Side-chain choices in a minibinder for a tail assembly chaperone

The target is a tail assembly chaperone from Caudoviricetes, the tailed phages, or possibly one domain of it.

Target sequence: MAGRDEQETQVTQGRLDDYVEVWSNNVVDVRKLEKESRARRVSPEGEVTAEELAEHLEAGFGVTYRISTEDFTPLGGFRRKRKPLTDEQKAALGERLRGARS

Starting minibinder, 77 residues: PDLTAHRFWGGYLFLLEFEIRPDGRTANAFIYVKPDSERIFGAPVERVIVPSAEREALKAFARSRSRALYRAIKAAQ

Folding the sequences together gives this model.
Amino acid sequence: MAGRDEQETQVTQGRLDDYVEVWSNNVVDVRKLEKESRARRVSPEGEVTAEELAEHLEAGFGVTYRISTEDFTPLGGFRRKRKPLTDEQKAALGERLRGARS
Amino acid sequence: PDLTAHRFWGGYLFLLEFEIRPDGRTANAFIYVKPDSERIFGAPVERVIVPSAEREALKAFARSRSRALYRAIKAAQ
């Protein structure tokens, strides 16, 4: 496994790409990316168990993902899908704004 | 730029911008670094010509060079 000072994440984007590529050997970042359905792992490819992926990282290798540019900006991270707010949520938000620090 | 690479490491954000040169065989690299606490990059801390225009070589350069810069920053502190 790469040492803490050697664990890193790199985000790359070609000018004409419709995707952003993320390479990481950082265990925390890889765990987050594995939970993100919009991130497709391209190396190692295919169905890989959590144990196999951990062995891959322990051997010192990184993991590569691709994310559509519609779902991700390099400096902004994953775009959140905004759920429509219910009338109750809108009312509650308005109450909080009016009553801030009260 | 033809390829950008962002690196998040040790409380710093590294940005590398690559422009493929007209020969199609080399690239200009412009390297920026800032602390996470700052909002705007300043002038590039380094400008170099990379002896490749291959995407994988540029990605590897980005990892290697930003690591070297981070180590230099730490050593100066």
């Amino acid at each position: 496994m790469a040492g803490r000072d050697e664990q890193e994440t790199q985000v790359t984007q070609g000018r004409l790409d419709d995707y952003v590529e993320v390479w990481s050997n950082n265990v925390v970042d890889v765990r987050k990316l594995e939970k993100e359905s919009r991130a497709r792992r391209v190396s190692p490819e295919g169905e890989v168990t959590a144990e196999e992926l951990a062995e891959h990282l322990e051997a010192g290798f990184g993991v590569t993902y691709r994310i559509s540019t519609e779902d991700f900006t390099p400096l902004g991270g994953f775009r959140r899908k905004r759920k429509p707010l219910t009338d109750e949520q809108k009312a509650a938000l308005g109450e909080r704004l009016r009553g801030a620090r009260s | 730029p033809d390829l950008t690479a962002h690196r998040f490491w040790g409380g710093y954000l590294f940005l590398l911008e690559f422009e493929i040169r007209p020969d199609g065989r080399t690239a200009n690299a412009f390297i920026y670094v800032k602390p996470d606490s700052e909002r705007i990059f300043g002038a590039p801390v380094e400008r170099v010509i990379v002896p490749s225009a291959e995407r994988e070589a540029l990605k590897a350069f980005a990892r290697s060079r930003s690591r070297a810069l981070y180590r230099a920053i730490k050593a100066a502190q």

The site runs from the target's acidic D5, E6 and E8 along strand T9 to G14, and includes R15, D17, Y19, E21, W23, P74 and L75. The binding effects described here may be plausible, but they and the structures are computed, not measured.

1. Problem: Binder H6, on the first strand, pairs backbones with target V11 and rests against P74 and L75. How does H6K affect recognition? Solution: Predicted recognition suffers, and no reliable pose emerges. Flexible lysine may replace the ring's packing poorly.

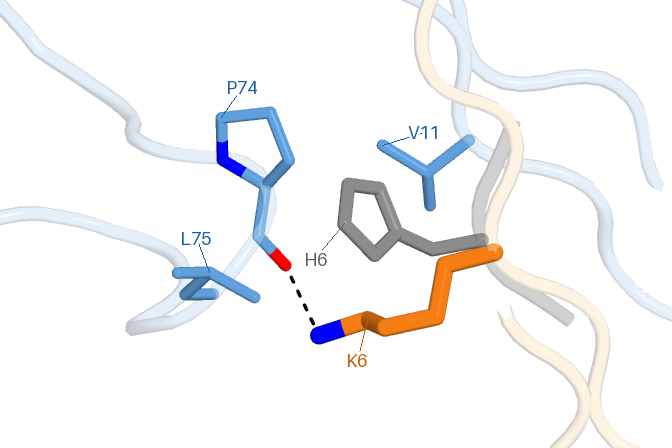
H6K beside target V11, P74 and L75, with the old side chain gray, the new one orange and target residues blue. Throughout, dashed lines are the polar contacts of just the one model drawn; only those that persist from model to model count as bonds in the text.

2. Problem: Binder K59, on the helix, hydrogen-bonds with target Q10, touches T12 and forms a salt bridge with E21. Does K59E weaken or strengthen the grip? Solution: It weakens the modelled grip and leaves the placement uncertain. Glutamate probably turns attraction to E21 into repulsion.

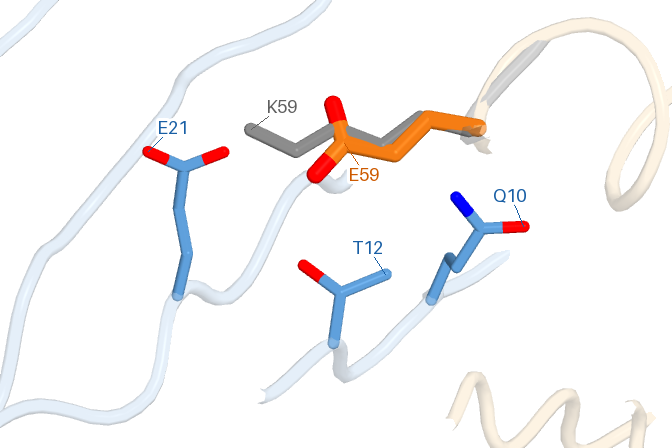
K59E laid onto the earlier pose, with target Q10, T12 and E21.

3. Problem: Binder A62, on the helix, only grazes target Q10. Suppose we make A62Q: is this a poorer binder? Solution: Yes, by prediction, and it docks unconvincingly. There may be little room for a longer side chain.

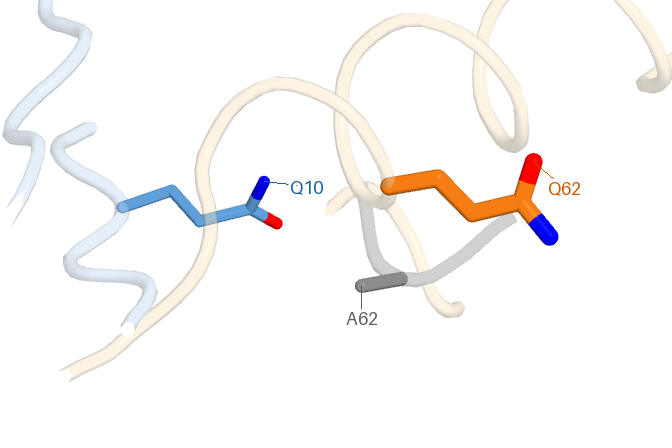
A62Q laid onto the earlier pose, with target Q10.

4. Problem: Binder L3, on the first strand, leans on target Q13. Might the L3N mutant bind more poorly? Solution: Yes, poorer binding is expected, with no dependable pose. Asparagine offers less nonpolar surface and generally suits strands less well, either of which could matter.

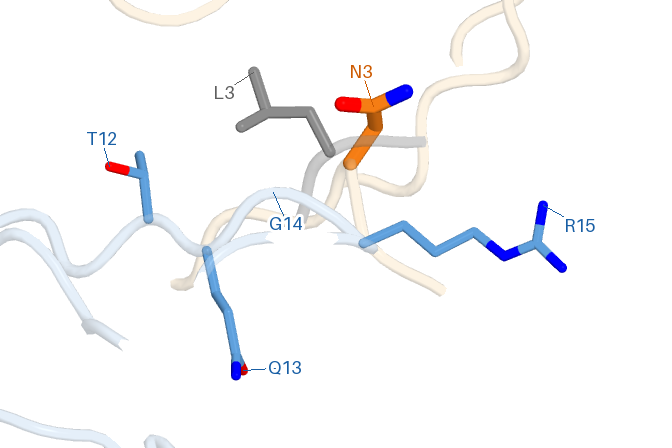
L3N laid onto the earlier pose, with target T12 through R15.

5. Problem: Binder W9, on the same strand, lies against target D5 and hydrogen-bonds to its backbone. How does W9R compare with the running best, still the starting design? Solution: It is predicted to bind far better and becomes the running best. Arginine keeps the hydrogen bond and adds packing and a salt bridge with target E8. The pose shifts, costing binder A5, H6 and R7 some packing, but positive charge beside this acidic stretch apparently outweighs that.

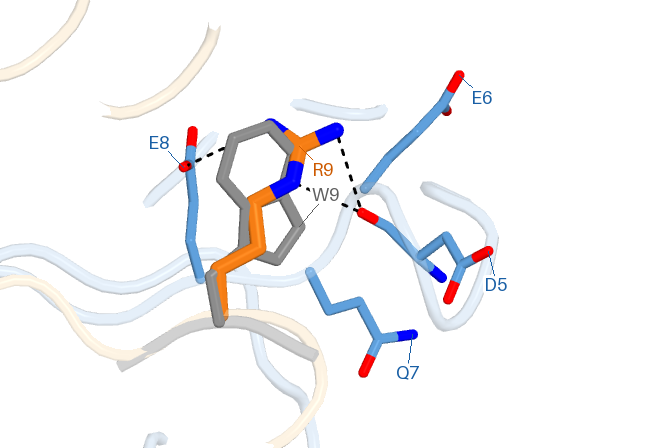
W9R with target D5 through E8, the old binder laid onto the new pose.

6. Problem: Binder R9 now holds target D5 and E8. What does R9T do to recognition? Solution: Computed recognition suffers greatly. In a shifted pose, threonine hydrogen-bonds to the backbone of target Q7, and binder L13 meets target F78. These seem poor compensation for arginine's contacts.

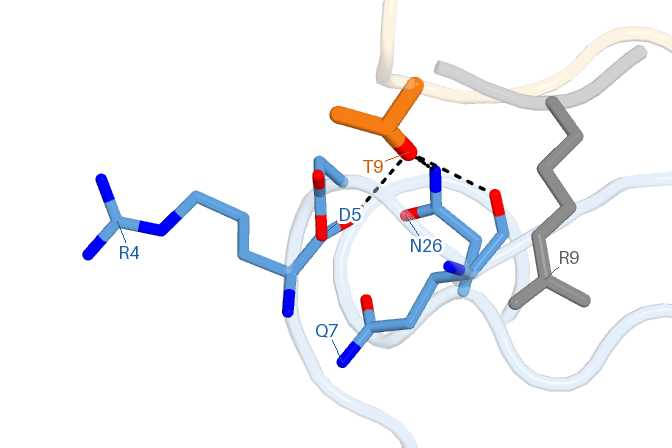
R9T with target R4, D5, Q7 and N26, the old binder laid onto the new pose.

7. Problem: Binder D23 sits in a loop without consistent target contact. Does D23Y loosen or tighten the grip? Solution: It loosens the predicted grip sharply, and no trustworthy pose remains. The contacts do not explain this.

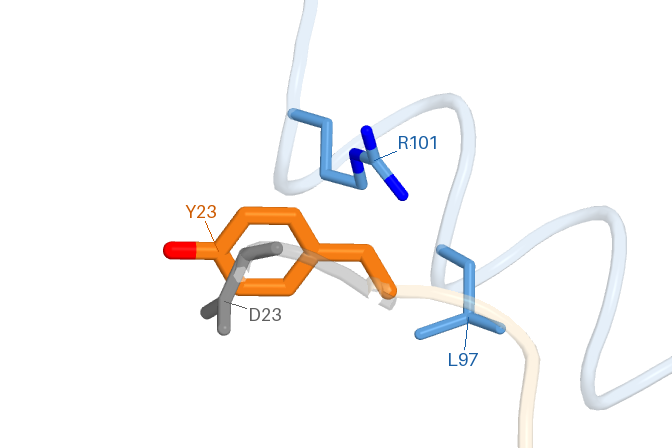
D23Y laid onto the earlier pose, with target L97 and R101.

8. Problem: Binder Y70, on the helix, touches and hydrogen-bonds to target D5. Would Y70L make a poorer binder? Solution: Yes, a far poorer one is predicted, with uncertain placement. Leucine lacks both ring and hydroxyl, so it probably cannot hold D5.

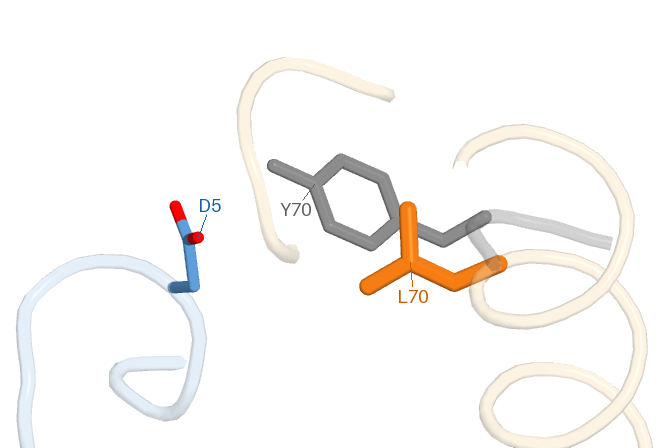
Y70L beside target D5.

9. Problem: Binder R7, on the first strand, forms a salt bridge with target E8 and both touches and hydrogen-bonds to Q10. Might R7V bind more poorly? Solution: No, far better binding is expected, and it joins W9R in the running best. Valine retains only the Q10 packing. As the pose shifts, binder H6 settles against target P74 and L75, and binder R9 against target E6. Valine's branched shape favors strands and may position these neighbors better.

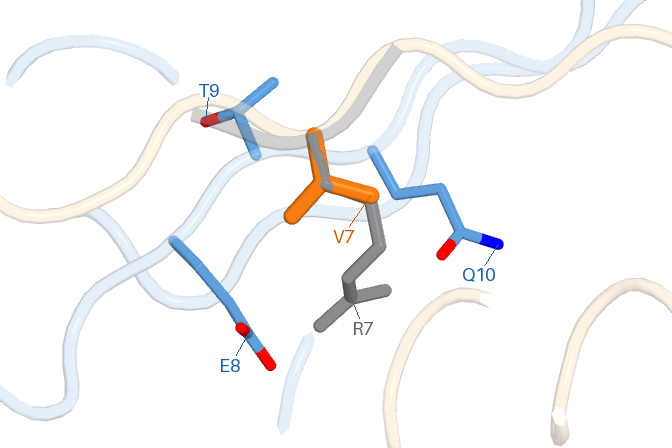
R7V beside target E8, T9 and Q10.

10. Problem: Binder A5, on that strand, just brushes target V11 and T12. How does A5V measure up? Solution: Predicted binding roughly matches the running best, so the edit is not kept. Valine reaches target Q10, binder L3 meets target T12, and binder E56 no longer sits near like-charged target E21, all without evident benefit.

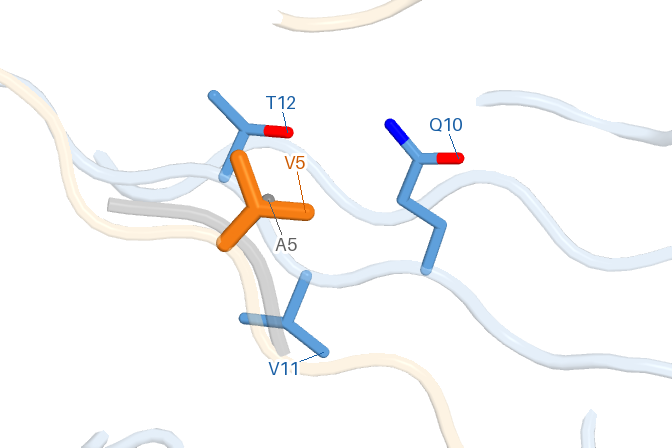
A5V beside target Q10, V11 and T12.

11. Problem: Binder R9 hydrogen-bonds to target D5's backbone, touches E6 and E8, and pairs with E8's charge. How does R9Y affect recognition? Solution: Modelled recognition suffers. Tyrosine keeps the hydrogen bond and lies along D5 through E8, while the shifted pose gives binder R63 and R67 new hydrogen bonds. However, the salt bridge disappears and binder Y70 releases target D5, which likely costs more.

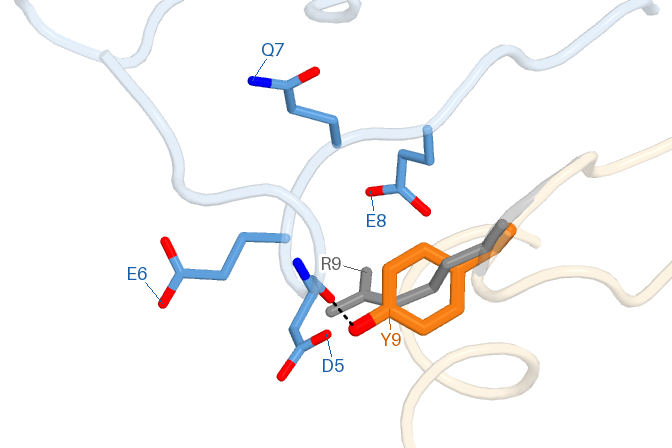
R9Y beside target D5 through E8.

12. Problem: With binder R9 still engaging target D5, E6 and E8, does R9E weaken or strengthen the grip? Solution: It greatly weakens the computed grip. Glutamate lies against E8, where like charges probably repel. The pose shifts, binder R67 gains contact with target E6, and binder R55 loses its hydrogen bond to target Y19.

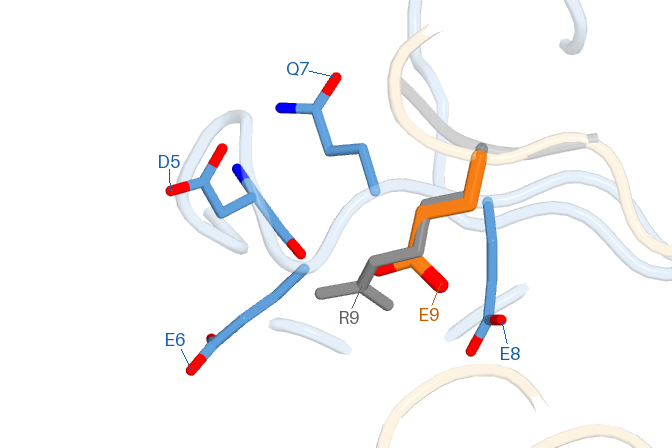
R9E with target D5 through E8, the old binder laid onto the new pose.

13. Problem: Binder A62 still scarcely reaches target Q10. Suppose A62Q accompanies W9R and R7V: is the mutant poorer than the running best? Solution: Yes, far poorer by prediction. The glutamine and binder R63 each gain a hydrogen bond to Q10, but the pose moves. Accommodating the bulk may cost more than those bonds return.

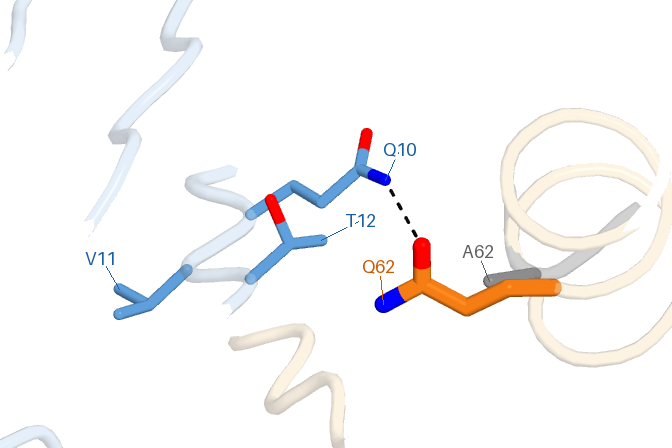
A62Q beside target Q10, V11 and T12.

14. Problem: Binder F8, on the first strand, pairs backbones with target T9. Might F8W bind more poorly? Solution: No, similar binding is expected, and F8 stays. Tryptophan preserves the pairing and adds packing against target V11, suggesting that either aromatic ring serves.

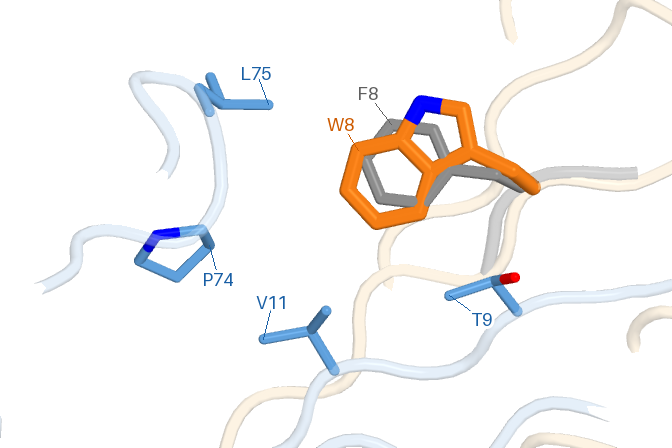
F8W beside target T9, V11, P74 and L75.

15. Problem: Given that binder F8 meets target T9 through its backbone, how does F8K compare with the running best? Solution: It is predicted to underperform. Lysine preserves the pairing and forms a salt bridge with target D29, but binder R55 loses its bond to target Y19. An aromatic ring may support this strand better.

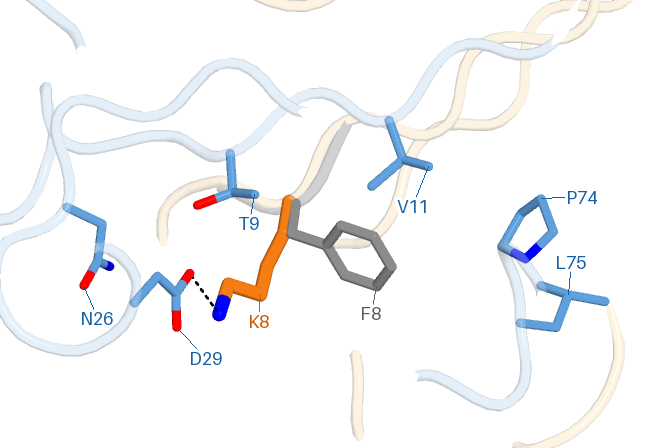
F8K beside target T9, V11, N26, D29, P74 and L75.

16. Problem: Binder V7 rests against target Q10. What does V7K do to recognition? Solution: Predicted recognition suffers. Lysine pairs backbones with target T9, but the shifted pose separates binder H6 from target P74 and L75 and breaks binder R55's bond to target Y19. Like arginine, it may be too long and flexible here.

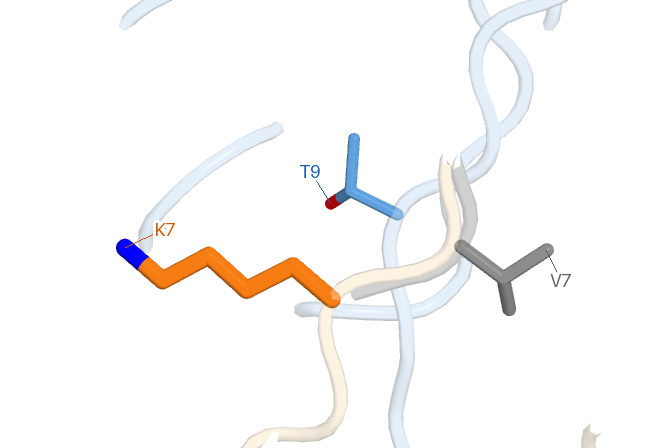
V7K with target T9, the old binder laid onto the new pose.

The best design of the series carries R7V and W9R and is predicted to bind far better than the start.

Final sequence: PDLTAHVFRGGYLFLLEFEIRPDGRTANAFIYVKPDSERIFGAPVERVIVPSAEREALKAFARSRSRALYRAIKAAQ

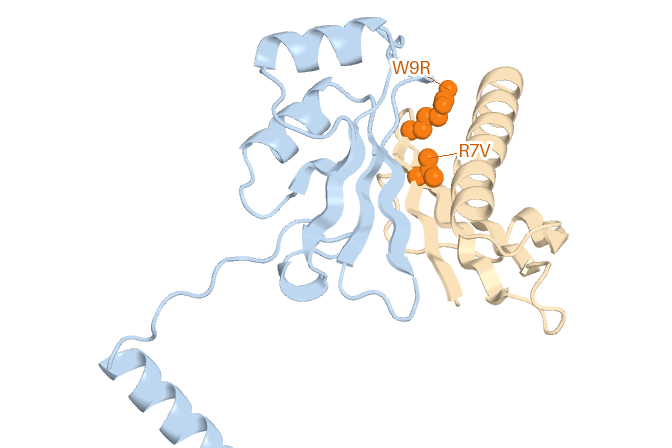
The final complex, with the target pale blue, the binder pale orange and the R7V and W9R side chains as orange spheres.

What, then, does this target want? The predictions favor a binder strand whose D2, T4, H6 and F8 pair backbones with target R15, Q13, V11 and T9. Along it, they favor leucine at 3, histidine at 6, compact valine at 7, an aromatic ring at 8 and arginine at 9, facing the acidic stretch. On the binder helix, R55, K59 and R67 complement target D17, E21 and E8, while binder R63 rests on target W23 and binder Y70 holds target D5, though of these only K59 and Y70 are tested by edits.

The predictions disfavor negative charge at binder positions 9 and 59, long basic side chains at 7, lysine at 6 or 8, asparagine at 3, glutamine at 62, leucine at 70 and tyrosine at 23. An added hydrogen bond or salt bridge is not enough on its own, so judge each by what happens to the rest of the modelled interface.